Scientist: The target is an AMP-binding enzyme from Nonomuraea angiospora, possibly just one domain of it. The site spans strands, loops and helices, mixing charged side chains with prolines.

The target sequence is MKDVVRRAGENVSCQEVEAVLRDQPGVLDAAVIPRPDPIRGEEVWAFLQVEEVPTQPHLVRERAEAVLRGAREALARHKLPRYVSLVDRFERTPTERIVKRRLAERGEQVPTYDFGERR

The starting minibinder, 81 residues long, is QRFLTIREEMAEGQRRYPGDPELQRLYREEQEAREEYRRFYAQNEDADEEEFYPYYVRKFLAYQAYMRALRELRERERRRQ

The predicted pose of the binder on its target:
């Protein structure tokens, strides 16, 4: 997966967003991939590794909101994730890099919150 | 947010509107696109982004078409009430 999200004609660095998200309380690791969007071209989709993944939708929302509240202090609004998925672990290469090419499919099956336009 | 996952929300659409022909057609198309994406992965572990990204886009657009139809059905039902 490429390391750039092209959102509404602007390039958003996945590494920049990941670094900010990794610094948030309760986030053990983070990965960002582009998600196709009919209006913006692509949107920012973040996967957050947390110690215990909530099993109720409102807790997923609350966790995502808390993380973005912190991330707003370090990221311009257009760089904030629209979609936040929560995972208990990432698939990794032998060199410990997160395997991003499988995240899109996995993201359909893990708790995910869509902020919509309200980021 | 009423659903934990994307797959759960799509499944609810199947349970709530099992007789809607367009929703059922879009569901089948989404399943086919998703399976094709999965199959591409299984056969092409070393593919670069240019090779797999079209499959990713197709899968996601099929999902969006399903969700748009589902949203329209929900909206229509809500207005009746």
């Amino acid at each position: 997966m490429k390391d750039v999200v092209r959102r509404a004609g602007e390039n958003v660095s996945c590494q920049e967003v990941e670094a900010v998200l990794r610094d948030q309380p309760g986030v053990l690791d983070a990965a960002v991939i582009p998600r196709p969007d009919p209006i913006r071209g692509e949107e920012v989709w973040a996967f957050l590794q947390v110690e215990e993944v909530p099993t109720q939708p409102h807790l997923v929302r609350e966790r995502a909101e808390a993380v973005l509240r912190g991330a707003r202090e370090a990221l311009a609004r257009h760089k904030l994730p629209r979609y936040v998925s929560l995972v208990d672990r990432f698939e990794r290469t032998p060199t410990e890099r997160i395997v991003k090419r499988r995240l899109a499919e996995r993201g359909e099956q893990v708790p995910t919150y869509d902020f919509g336009e309200r980021r | 947010q009423r659903f934990l996952t994307i797959r759960e929300e799509m499944a609810e659409g199947q349970r709530r509107y099992p007789g809607d022909p367009e929703l059922q057609r879009l569901y089948r198309e989404e399943q086919e696109a998703r399976e094709e994406y999965r199959r591409f992965y299984a056969q092409n572990e070393d593919a670069d982004e240019e090779e797999f990204y079209p499959y990713y886009v197709r899968k996601f657009l099929a999902y969006q078409a399903y969700m748009r139809a589902l949203r329209e059905l929900r909206e229509r039902e809500r207005r009746r009430q």

Colleague: All structures and binding effects here are computed, with no experimental measurement behind them.

Scientist: The first candidate changes the binder's glutamate 30 to arginine and lysine 59 to glutamate. What happens?

Colleague: The pair is predicted to weaken binding, though no reliable pose emerges. Originally, the binder's Glu30 lies near the target's like-charged Glu108, while Lys59 forms a salt bridge with it. Reversing both charges may trade away a useful attraction, but that is conjecture.

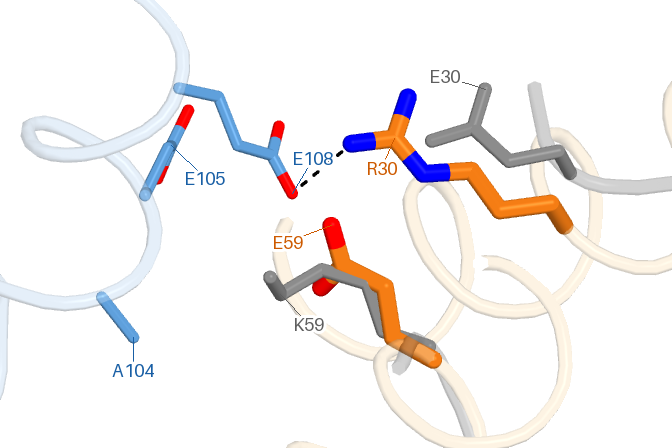
Lysine 59 to glutamate and glutamate 30 to arginine near target Ala104, Glu105 and Glu108, with old side chains gray, new ones orange and target residues blue. Only one of the repeated predictions is pictured each time, with dashes for its possible hydrogen bonds; the text goes by what most predictions agree on, which may be fewer bonds.

Scientist: What about glutamine 1 to isoleucine, arginine 7 to lysine and tyrosine 53 to lysine?

Colleague: These are predicted to destabilize the complex, again with an uncertain pose. In the starting design, Gln1 hydrogen-bonds to the target's Thr112 backbone, Arg7 pairs with its Glu108, and Tyr53 touches its Met1 and bonds to its Glu42. What replaces those contacts is unclear.

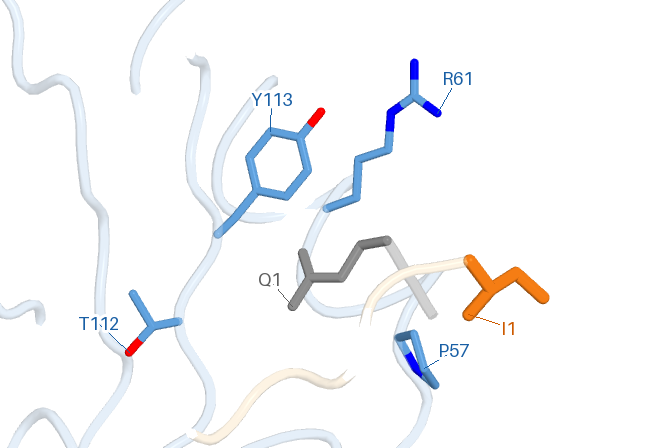
Glutamine 1 to isoleucine, with target Pro57, Arg61, Thr112 and Tyr113.

Scientist: And arginine 2 to glutamate, phenylalanine 3 to alanine and tyrosine 41 to asparagine?

Colleague: Together they are predicted to strengthen binding greatly, and this becomes the running best. The old residues 2 and 3 only graze the target's Pro57. Now Glu2 rests against it, and Ala3 nestles among the target's Pro57, Val60 and Tyr113, perhaps because a methyl fits where a ring cannot. On the second helix, Asn41 keeps the target's Arg101, gives up its Arg102 and hydrogen-bonds to its Glu105. No single edit can take the credit.

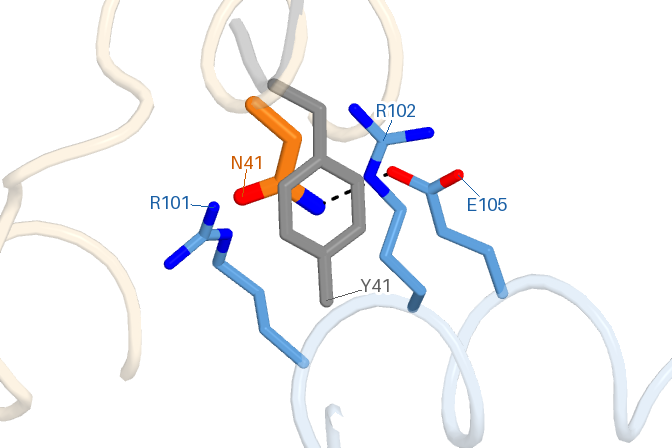
Tyrosine 41 to asparagine, with target Arg101, Arg102 and Glu105.

Scientist: From there, how do isoleucine 6 to methionine, asparagine 41 to leucine and phenylalanine 60 to aspartate fare?

Colleague: Predicted binding weakens. The binder's Met6 reaches the target's Arg35 and Trp45, but Leu41 has no polar group for the target's Glu105 and loses that contact. Asp60 gains a salt bridge to the target's Arg35 while leaving its Trp45. The new contacts apparently fail to repay the losses.

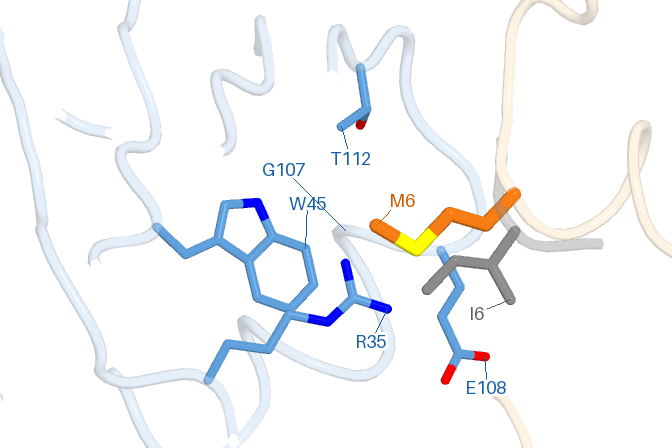
Isoleucine 6 to methionine, with target Arg35, Trp45 and Glu108.

Scientist: What follows from glutamine 1 to histidine with tyrosine 56 to isoleucine?

Colleague: The complex is predicted to be strongly destabilized. His1 only brushes the target's Tyr113, where Gln1 sits snugly. Ile56 still meets the target's Pro36 and Ala104, but lacks tyrosine's hydroxyl, and the hydrogen bond to its Pro34 backbone disappears. The binder's Leu4 also loses its backbone bond to the target's Thr112, so the damage may be spread out.

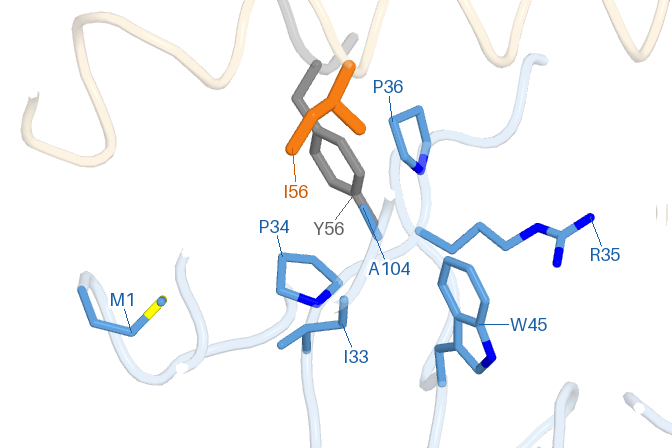
Tyrosine 56 to isoleucine, with target Pro34, Pro36 and Ala104.

Scientist: And isoleucine 6 to methionine alone?

Colleague: That is predicted to weaken binding. Both residues lie against the target's Glu108 and share a backbone hydrogen bond with it, so the contacts don't explain the result. Methionine's greater flexibility might be a cost.

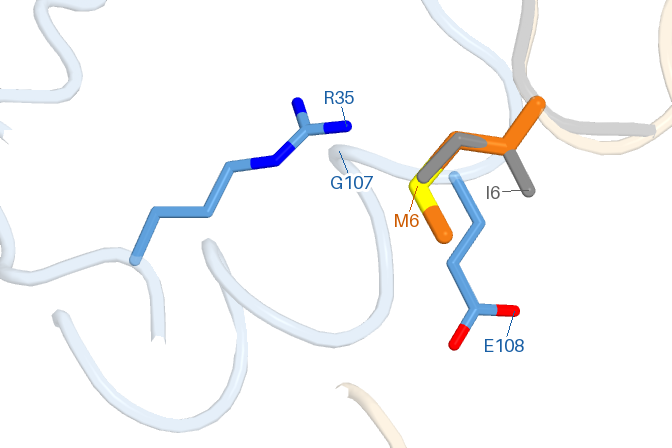
Isoleucine 6 to methionine, with target Arg35, Gly107 and Glu108.

Scientist: How about asparagine 41 to serine and glutamate 45 to proline?

Colleague: Binding is predicted to weaken sharply. Ser41 still hydrogen-bonds to the target's Glu105, but no longer lies against that residue or its Arg101. Pro45, in a binder loop, loses the backbone hydrogen bond to the target's Arg101. Proline has no amide hydrogen and restricts the backbone, which may distort this loop.

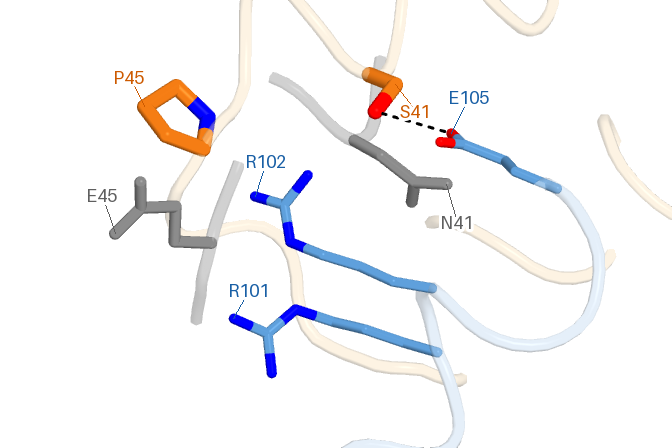
Asparagine 41 to serine and glutamate 45 to proline, with target Arg101, Arg102 and Glu105.

Scientist: What does tyrosine 37 to tryptophan do?

Colleague: It is predicted to stabilize the complex, giving a new running best. The tyrosine, on the binder's second helix, leans on just the target's Glu105, whereas tryptophan spans its Ala104, Glu105 and Glu108. The broader ring probably covers more of this helix, since even glutamates offer nonpolar stems.

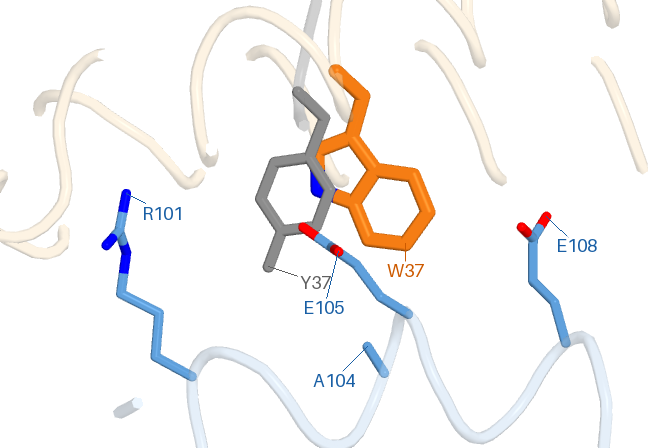
Tyrosine 37 to tryptophan, with target Ala104, Glu105 and Glu108.

Scientist: With that in place, what about threonine 5 to serine and glutamine 64 to aspartate?

Colleague: Predicted binding strengthens, and both edits join the running best. Ser5 keeps threonine's contacts with the target's Gln109 and Val110. Asp64 stays on the target's Pro38, but loses a hydrogen bond to its Tyr83 and sits near its like-charged Asp37. The contacts offer no clear reason for the gain.

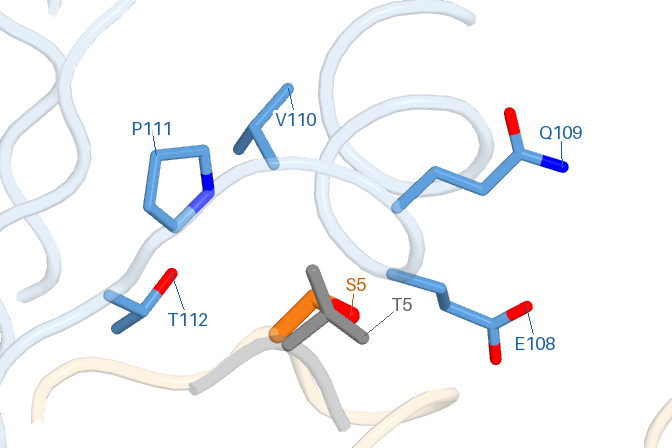
Threonine 5 to serine, with target Gln109 and Val110.

Scientist: Then serine 5 to histidine?

Colleague: The edit is predicted to destabilize the complex. His5 keeps serine's partners and adds a hydrogen bond to the target's Glu108 backbone, yet the binder's Ala3 loses the target's Val60 and Tyr113. A bulkier residue may displace the binder's N-terminal loop.

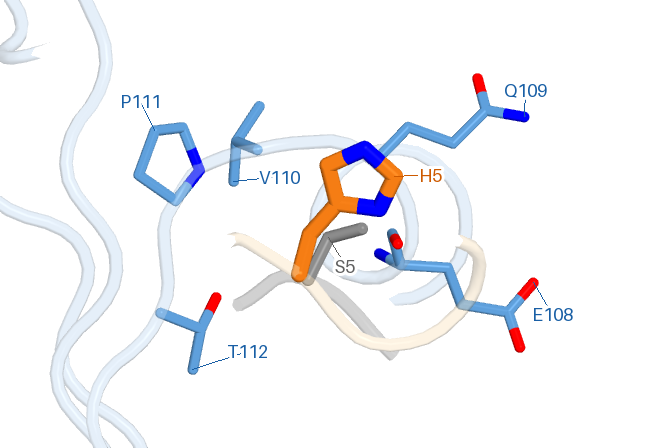
Serine 5 to histidine, with target Glu108, Gln109 and Val110.

Scientist: What of phenylalanine 52 to methionine, phenylalanine 60 to alanine and aspartate 64 to glutamine?

Colleague: They are predicted to weaken binding greatly. Met52 keeps the target's Met1 but loses its Arg101, and Ala60 keeps its Pro36 but loses its Arg35 and Trp45. Gln64 regains the bond to the target's Tyr83. Removing two rings from the binder's third helix plausibly leaves gaps, though these edits can't be separated.

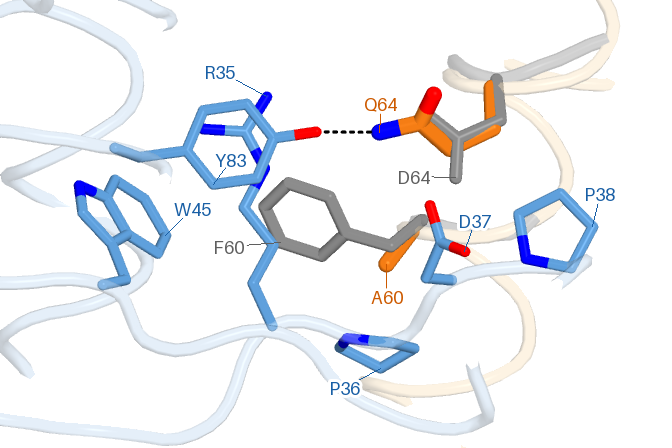
Aspartate 64 to glutamine and phenylalanine 60 to alanine, with target Arg35, Pro36, Pro38, Trp45 and Tyr83.

Scientist: And phenylalanine 40 to glutamate with glutamate 45 to glutamine?

Colleague: Predicted binding is essentially unchanged, so the running best stays. Phe40 hardly reaches the target, and Glu40 makes no lasting contact. Gln45 loses the backbone bond to the target's Arg101, but the binder's Asn41 gains backbone-mediated bonds there, perhaps compensating.

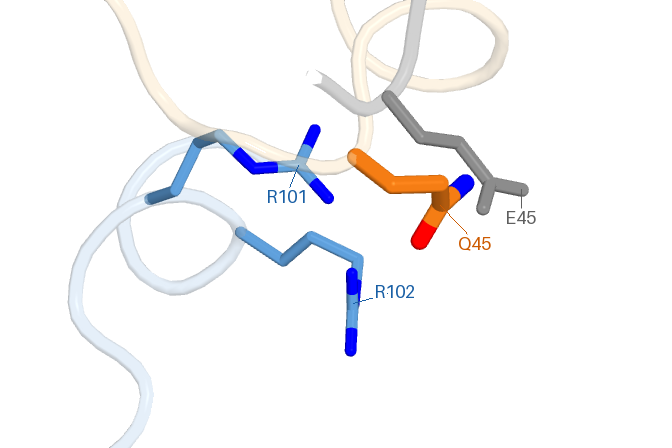
Glutamate 45 to glutamine, with target Arg101 and Arg102.

Scientist: What about alanine 47 to glycine?

Colleague: The complex is predicted to be about as stable, and the edit isn't kept. Either residue in this binder loop merely skims the target's Arg101, so the methyl probably contributes little.

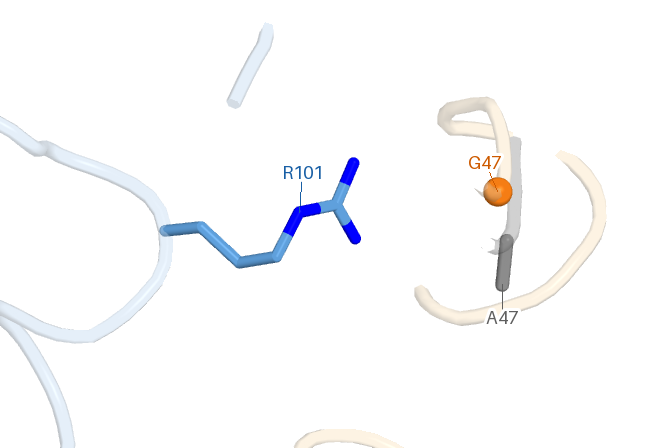
Alanine 47 to glycine, with target Arg101.

Scientist: How do glutamate 2 to tryptophan, leucine 4 to arginine and asparagine 41 to tyrosine turn out?

Colleague: This candidate is predicted to destabilize the complex substantially. Trp2 settles against the target's Tyr113, but Arg4 loses leucine's close contact with its Pro57 and the backbone bond to its Thr112. Tyr41 engages the target's Arg101 and abandons its Glu105. Both the N-terminal loop and the second helix seem to lose footholds.

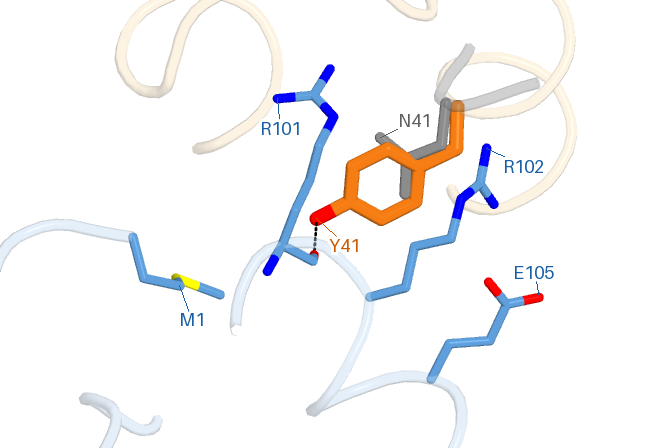
Asparagine 41 to tyrosine, with target Arg101, Arg102 and Glu105.

Scientist: And lysine 59 to arginine with aspartate 64 to glycine?

Colleague: A large weakening of binding is predicted. Arg59 preserves the salt bridge to the target's Glu108, while Gly64 loses contact with its Pro38. Glycine also tends to loosen helices, which makes it a plausible cause, but arginine may contribute.

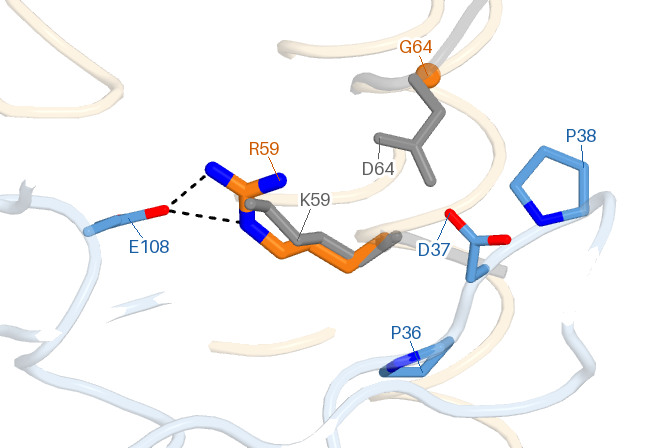
Lysine 59 to arginine and aspartate 64 to glycine, with target Pro38 and Glu108.

Scientist: What about alanine 3 to phenylalanine, valine 57 to tryptophan and lysine 59 to tyrosine?

Colleague: These are predicted to weaken binding. Phe3 loses alanine's close fit against the target's Pro57, Val60 and Tyr113, echoing the starting design. Trp57 keeps the target's Pro36 and adds its Gly41, while Tyr59 offers its Glu108 a hydrogen bond in place of a salt bridge. Poor fit and lost charge could both matter.

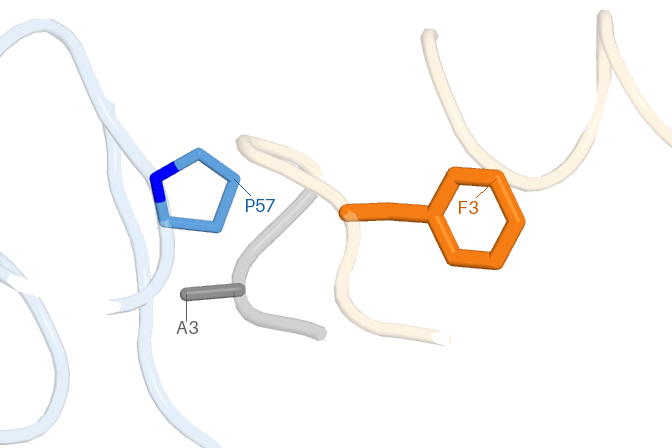
Alanine 3 to phenylalanine near target Pro57, with the old binder superposed on the new pose.

Scientist: Which design is best overall?

Colleague: The one carrying Glu2, Ala3, Ser5, Trp37, Asn41 and Asp64. It is predicted to bind far more strongly than the start, with a confidently modelled interface.

Its sequence is QEALSIREEMAEGQRRYPGDPELQRLYREEQEAREEWRRFNAQNEDADEEEFYPYYVRKFLAYDAYMRALRELRERERRRQ

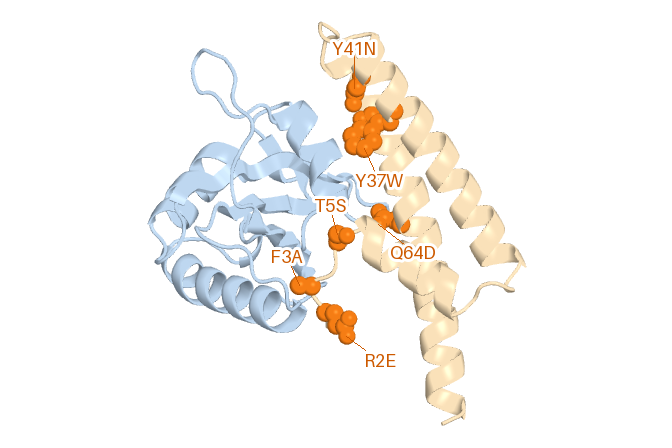
The whole final complex, with the target pale blue, the binder pale orange and side chains that differ from the start as orange spheres.

Scientist: So what does this target want from a binder?

Colleague: Near the binder's N-terminus, the predictions favor small residues at 3 and 5, leucine at 4 by the target's Pro57 and Thr112, and isoleucine over methionine at 6. On the second helix, they favor a broad ring at 37 over the target's Ala104 and Glu105, and asparagine at 41 linking its Arg101 and Glu105.

On the third helix, the favored design keeps aromatics at 52, 53, 56 and 60, covering the target's Met1, Pro34, Pro36 and Trp45, with aspartate at 64 by its Pro38. The binder's Arg7 and Lys59 supply positive charge for the target's Glu108. Positions 40 and 47 look tolerant.

The predictions argue against bulk at 3 or 5, stripping those aromatics, losing the charge at 59, proline at 45 and glycine at 64. Most of these preferences come from combined edits, so the clearest evidence is at 5, 6 and 37.